Researcher: A phenylalanine, flanked along its helix by glycines and basic residues, marks this site on the MTTase N-terminal domain of Desulforamulus reducens tRNA-2-methylthio-N(6)-dimethylallyladenosine synthase.

The target sequence is: KLYLIQSFGCQMNERDAESLAGMLEDLGYCPTSAQEEADIILLNTCCVRETAESKVFGLLGRLRKLKVAKPDLILGVCGCMSQQEDAAKRIRRSFPFVDLIFGTHNIHELPRMIHQVQE

The starting 65-residue minibinder is: MSREEIRRLVEELGMRVLERLRPEDFDLFLPAFYDPYADYFEEDDFDLVGRFAREVYERWVRENQ

A model of the two together, with the target as the first chain:
């Protein structure tokens, strides 16, 4: 099993990315740099810049095709952009293929959320 | 693609999105643009694409209100 974490924005979310990677490795995932190889992709967002939002939305639009080709792929959006309820609602409405949407205070729930998606 | 080519394509595709969105969903314009059309652009251009798409939206709102 392979994971990819793509971080957007400031250095503040670097610690979160390390925590996410550690939890995924504890679940038996290994890192990859290739989207098409991953069994889980997490977009680790920052809420500071409008341009970061555009990159996240653009990648989500592109990842729809990958999710169609690989239905078992788990796609997640996390970080402080998805901590905001309005932003999380927009993501759910526009990208219903996204499996996980969680904020910075919910990072430690990742293993439970993965288990729930896989059932 | 050049910046001018990106602008022209974003204007064309952005108008397609605006024509199908309901007024109550206009706050979803940007994600509604990227969902079907992200593959038309390079990842490195997504920031520029977003800027042009917002300009299309703002012009449309001005002209239709």
């Amino acid at each position: 099993k392979l994971y990819l974490i793509q971080s957007f924005g400031c250095q503040m979310n670097e610690r979160d990315a390390e925590s996410l990677a550690g939890m995924l490795e504890d679940l038996g995932y290994c890192p990859t740099s290739a989207q098409e190889e991953a069994d889980i992709i997490l977009l680790n967002t920052c809420c500071v810049r409008e341009t970061a939002e555009s990159k996240v939305f653009g990648l989500l639009g592109r990842l729809r095709k990958l999710k169609v080709a690989k239905p078992d792929l788990i796609l997640g959006v996390c970080g402080c952009m998805s901590q905001q309820e309005d932003a999380a609602k927009r993501i759910r409405r526009s990208f219903p293929f996204v499996d996980l949407i969680f904020g910075t205070h919910n990072i430690h729930e990742l293993p439970r959320m993965i288990h729930q998606v896989q059932e | 693609m050049s910046r001018e080519e990106i602008r022209r394509l974003v204007e064309e595709l952005g108008m397609r999105v605006l024509e199908r969105l309901r007024p109550e969903d206009f706050d979803l314009f940007l994600p509604a643009f990227y969902d079907p059309y992200a593959d038309y652009f390079e990842e490195d251009d997504f920031d520029l694409v977003g800027r042009f798409a917002r300009e299309v939206y703002e012009r449309w709102v001005r002209e239709n209100q």

Modeller: Every structure and binding effect here is a prediction, with no experiment behind it. The binder's second helix lies across target Phe57 and Gly58, while its third helix and nearby loops meet the charged residues around them.

Researcher: Does changing tyrosine 34 to phenylalanine and proline 36 to glutamate raise, lower or preserve binding?

Modeller: It raises predicted binding, and this variant becomes the reference, the design each round builds on. Either ring at 34, in the second helix, rests against target Ser54, Phe57 and Gly58, while position 36 makes no lasting contact. Shedding the hydroxyl may suit that patch, or removing proline may steady the helix; the effects aren't separated.

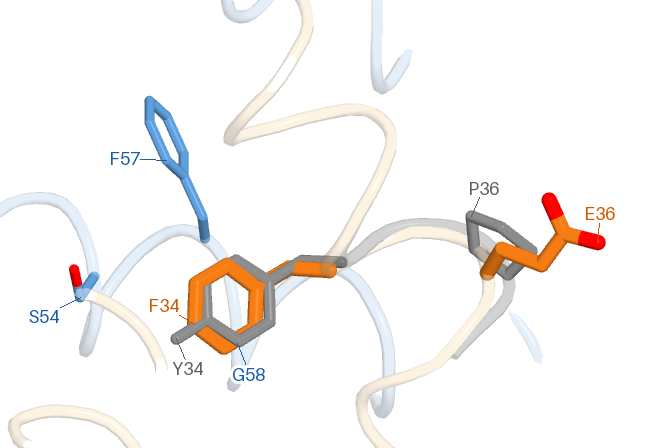
Tyrosine 34 to phenylalanine and proline 36 to glutamate, with old side chains gray, new ones orange, and target Ser54, Phe57 and Gly58 blue. Each close-up shows one of several predicted models, with close polar atoms joined by dashes; the text follows the consensus of the predictions, so the two can differ.

Researcher: Does phenylalanine 46 to glutamine gain or lose affinity?

Modeller: It loses a great deal of predicted affinity. The third-helix ring covers target Gly58 and Arg62, and with glutamine the binder has no reliable placement. Glycine leaves backbone exposed, which a flat ring probably covers better than a flexible amide.

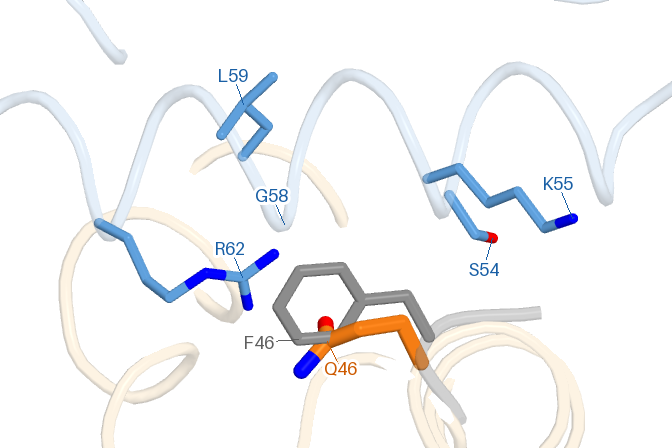
Phenylalanine 46 to glutamine, near target Lys55, Gly58, Leu59 and Arg62.

Researcher: Suppose we change phenylalanine 34 to threonine. What happens?

Modeller: Binding is expected to weaken sharply. Again no dependable arrangement emerges. A short, branched side chain probably cannot span target Ser54, Phe57 and Gly58 as the ring does.

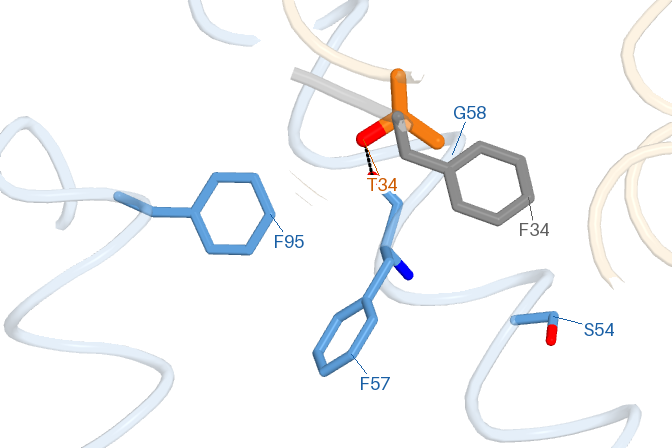
Phenylalanine 34 to threonine, near target Ser54, Phe57 and Gly58.

Researcher: Does aspartate 47 to glutamate improve the fit?

Modeller: No, modelled binding is about the same, so aspartate stays. Both acids lie against target Thr51 and Lys55 from the third helix, and the extra length reaches nothing new.

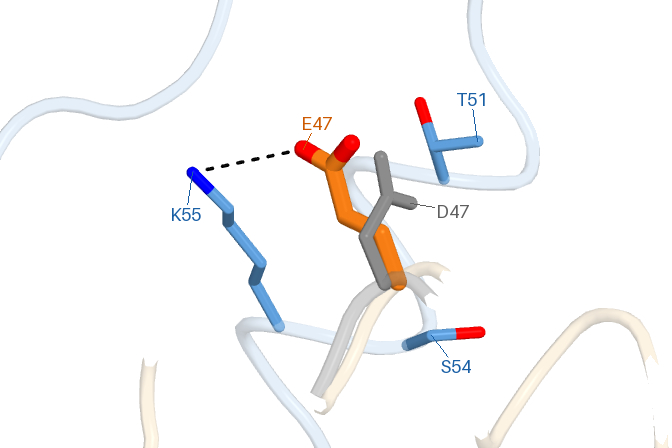
Aspartate 47 to glutamate, beside target Thr51, Ser54 and Lys55.

Researcher: Does leucine 30 to phenylalanine raise or lower binding?

Modeller: It lowers predicted binding. Either side chain meets target Phe57 from the second helix, so the contacts don't explain the loss.

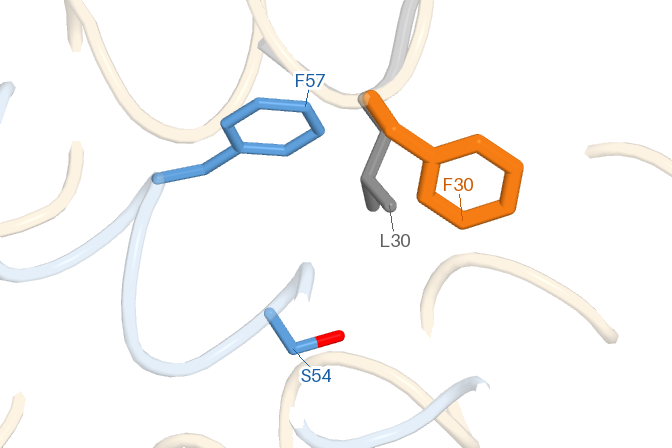
Leucine 30 to phenylalanine, beside target Ser54 and Phe57.

Researcher: Is affinity gained or lost with leucine 28 to tyrosine?

Modeller: The model predicts a loss. This loop position leans on target Arg90 and Arg93 before and after. Leucine may fit their hydrocarbon stems better, though the contacts show no clear cause.

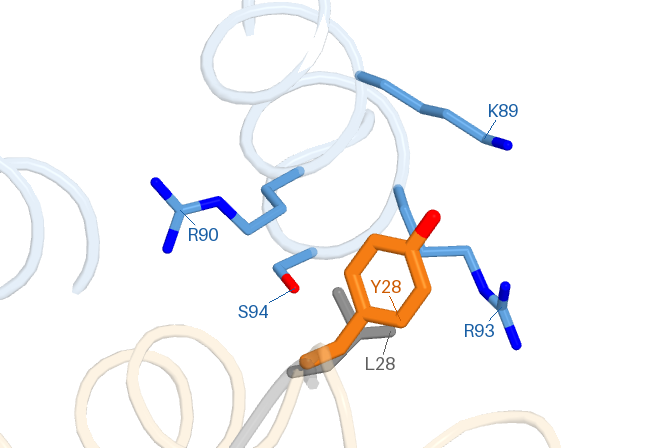
Leucine 28 to tyrosine, near target Arg90 and Arg93.

Researcher: What would aspartate 47 to threonine do?

Modeller: Probably little to computed binding, and the reference stands. Threonine keeps target Thr51 but lets go of Lys55, suggesting that the lysine contact contributes little.

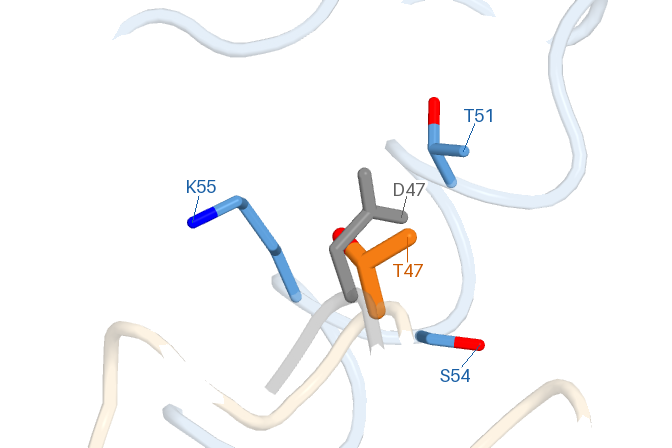
Aspartate 47 to threonine, beside target Thr51, Ser54 and Lys55.

Researcher: Does proline 31 to alanine improve complementarity?

Modeller: Yes, predicted binding improves greatly, making this the reference. Alanine occupies the same spot against target Phe57, Ser94 and Phe95. Binder Asp27 now reaches target Phe57 and Arg90, and binder Leu30 reaches target Ser54, although binder positions 28, 35 and 38 give up some packing. Removing proline's rigid ring may let the second helix settle differently.

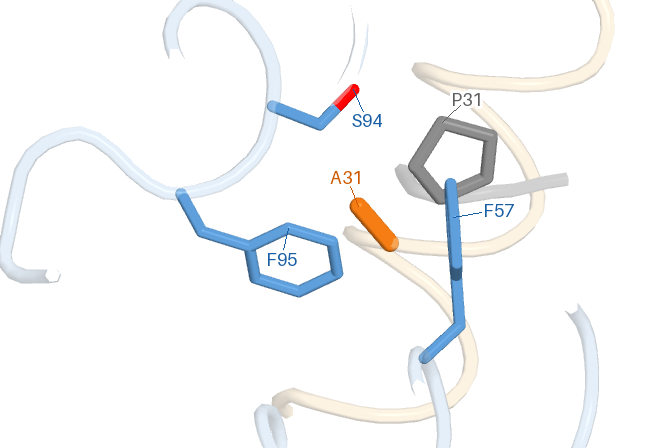
Proline 31 to alanine, against target Phe57, Ser94 and Phe95.

Researcher: Take arginine 8 to glutamate, alanine 31 to proline and aspartate 35 to tyrosine together. Does binding rise, fall or hold?

Modeller: It rises in the prediction, and all three enter the reference. At 35, in the second helix, aspartate forms a salt bridge with target Arg64. Tyrosine instead makes a backbone hydrogen bond to that arginine and nestles against it and target Phe95 and Phe97. With proline back, the previous round's added contacts disappear, and position 8, in the first helix, has no stable partner. The aromatic packing plausibly outweighs losing alanine, but this round doesn't isolate it.

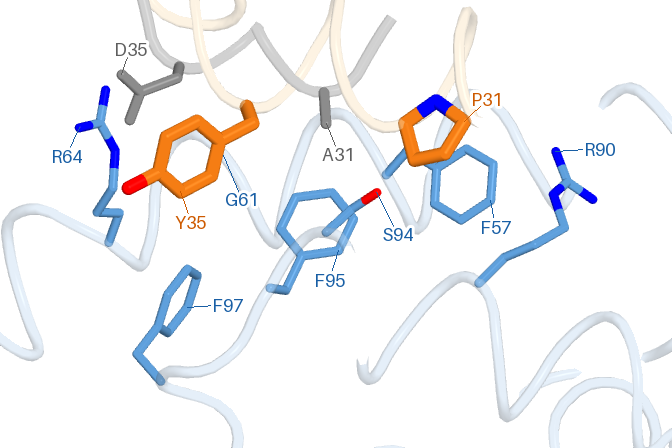
Aspartate 35 to tyrosine and alanine 31 to proline, near target Phe57, Arg64, Phe95 and Phe97.

Researcher: Do aspartate 27 to alanine, glutamate 42 to serine and arginine 54 to proline gain or lose affinity?

Modeller: Together they lose much predicted affinity. Binder Arg54 pairs with target Glu50, a salt bridge that proline cannot make, and binder Asp25 also parts from target Arg93. Loop positions 27 and 42 only graze the target either way. Proline within the third helix is the likeliest culprit, though that is an inference.

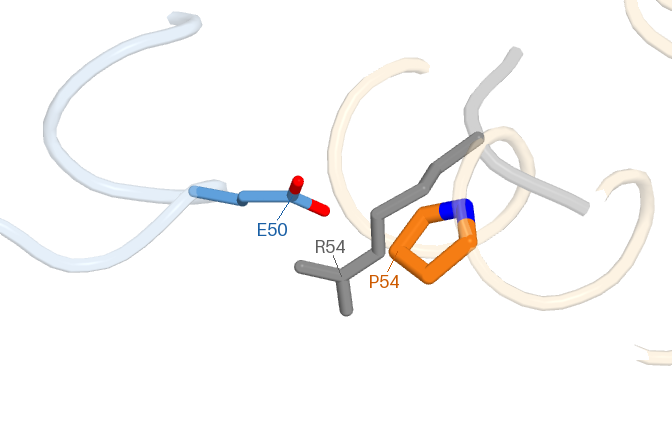
Arginine 54 to proline, opposite target Glu50.

Researcher: Suppose we introduce leucine 28 to glutamate, phenylalanine 34 to serine and glutamate 42 to tyrosine.

Modeller: Modelled binding weakens severely. Position 28 leaves target Arg90 and Arg93, serine retains only target Phe57, and tyrosine finds no lasting partner. Binder Asp27 gains a salt bridge to target Arg90 but approaches the like-charged target Glu53, while binder Asp25 and Asp39 lose bridges. Stripping away nonpolar surface probably accounts for much of the drop.

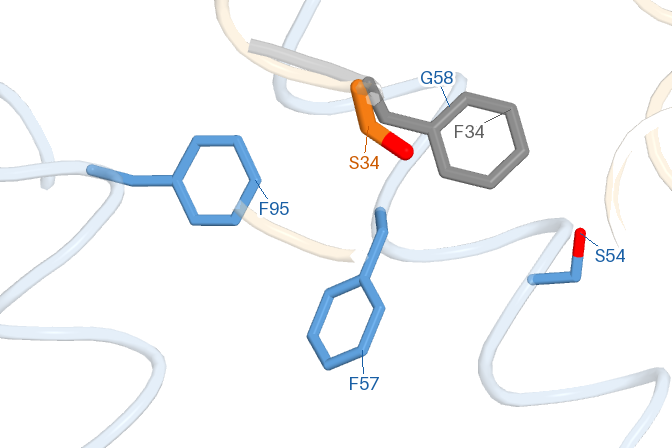
Phenylalanine 34 to serine, near target Ser54, Phe57 and Gly58.

Researcher: Do aspartate 27 to glutamate and glycine 50 to serine improve the fit?

Modeller: No, predicted binding worsens. Glutamate merely brushes target Arg90 and Arg93, and third-helix position 50 still skims target Ser54. Binder Asp47 even gains a hydrogen bond to that serine, so the contacts leave the decline unexplained.

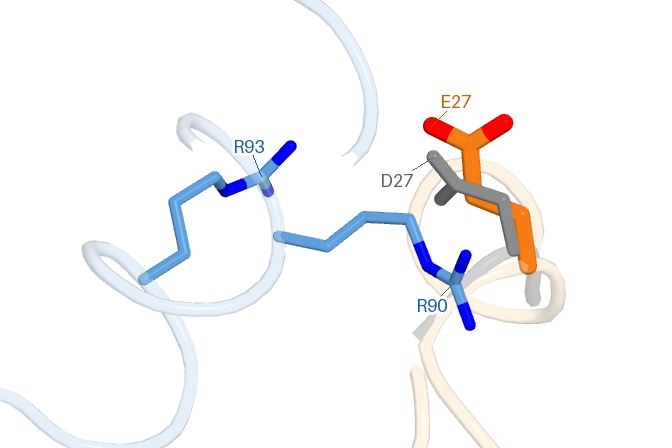
Aspartate 27 to glutamate, near target Arg90 and Arg93.

Researcher: On the current reference, does aspartate 47 to glutamate raise, lower or preserve binding?

Modeller: It roughly preserves computed binding, and aspartate stays. This time glutamate adds a salt bridge to target Lys55, but such pairs often yield little where water competes for the charges.

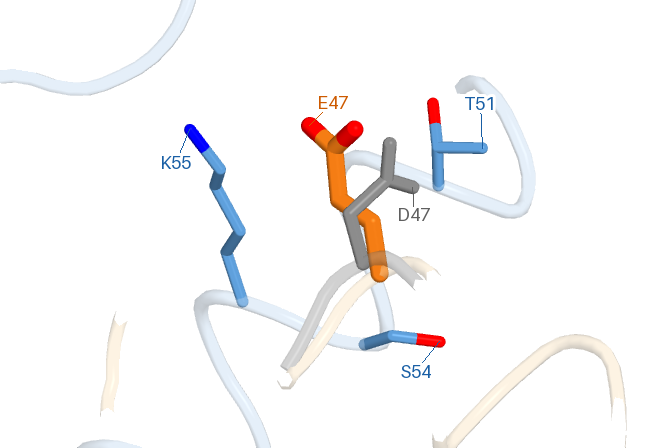
Aspartate 47 to glutamate, with target Thr51, Ser54 and Lys55.

Researcher: How does affinity fare with leucine 28 to valine, phenylalanine 34 to tyrosine and glutamate 43 to asparagine?

Modeller: The predicted loss is large. Positions 28 and 34 keep their partners. In the third helix, position 43 trades its salt bridge with target Arg62 for a hydrogen bond, and binder Phe46 slips off that arginine. A looser hold there may matter, as may the restored hydroxyl or the shorter valine.

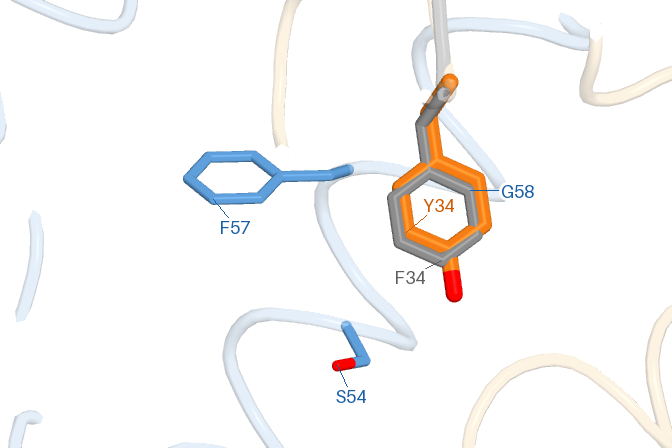
Phenylalanine 34 to tyrosine, against target Ser54, Phe57 and Gly58.

Researcher: What would follow from aspartate 27 to tryptophan, phenylalanine 34 to leucine and alanine 38 to lysine?

Modeller: Expected binding falls steeply, with no trustworthy bound arrangement. Binder Ala38 sits close against target Gly58 and Gly61, so lysine could be crowded and repelled by nearby positive charges. Losing the ring at 34 or adding bulk at 27 could also contribute.

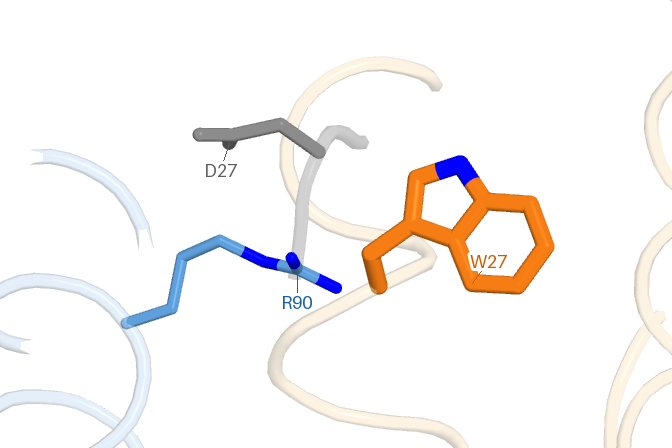
Aspartate 27 to tryptophan near target Arg90, with the variant overlaid on the reference's pose.

Researcher: Do proline 31 to valine, tyrosine 35 to aspartate and aspartate 47 to serine improve complementarity?

Modeller: No, predicted binding is far worse. Valine keeps proline's partners, and serine hydrogen-bonds to the backbone of target Thr51. Aspartate at 35 regains the salt bridge with target Arg64 but abandons Phe95 and Phe97. Binder Asp27 pairs with target Arg90 and Arg93 as binder Leu28 leaves them. The added polar contacts apparently cannot replace the lost packing.

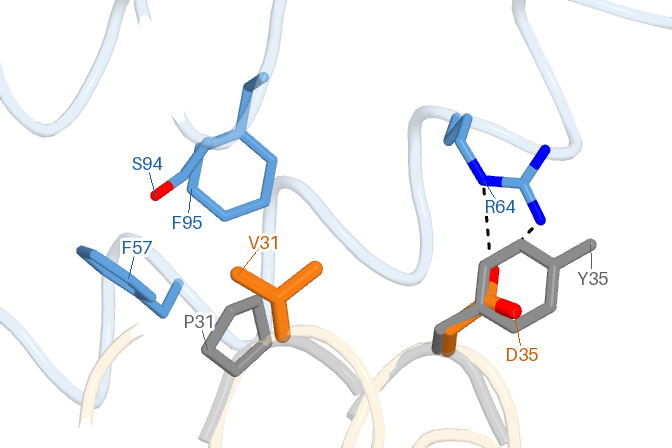
Proline 31 to valine and tyrosine 35 to aspartate near target Phe57, Arg64 and Phe95, with the old binder overlaid on the new pose.

Researcher: Which design comes out best overall?

Modeller: The one carrying Glu8, Phe34, Tyr35 and Glu36, with Pro31 as at the start. It is predicted to bind far better than the starting design, and its interface is modelled with confidence.

Its sequence is: MSREEIRELVEELGMRVLERLRPEDFDLFLPAFFYEYADYFEEDDFDLVGRFAREVYERWVRENQ

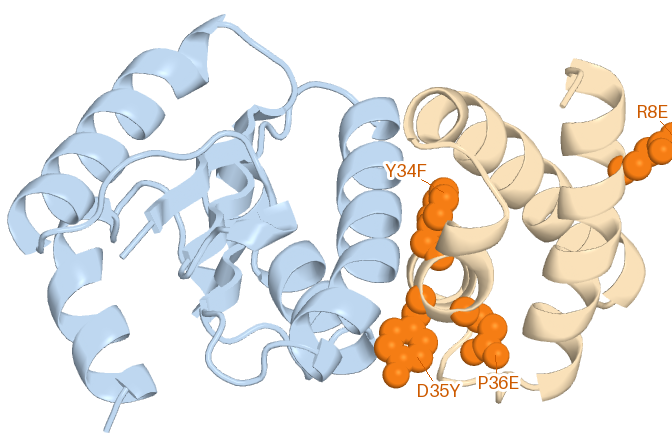
The whole complex, with the target pale blue, the binder pale orange and side chains that differ from the start as orange spheres.

Researcher: What does this target want from a binder?

Modeller: The predictions favor a nonpolar centre: binder Phe34 over target Phe57 and Gly58, binder Phe46 over target Gly58 and Arg62, and binder Tyr35 against target Arg64, Phe95 and Phe97. They prefer leucine to the aromatics tried at binder positions 28 and 30, and compact residues seem to suit 31 and 38. Alanine beats proline at 31 as a single change, but is untested alongside Tyr35.

Around that centre, the favored design matches charges. Binder Asp25, Asp39 and Glu43 engage the target's Arg93, Lys65 and Arg62, and binder Arg54 meets target Glu50. Binder position 47 tolerates glutamate or threonine. The predictions argue against polar replacements for the rings at 34 and 46 and, less directly, against lysine at 38, proline at 54 and trading aromatic packing for extra salt bridges.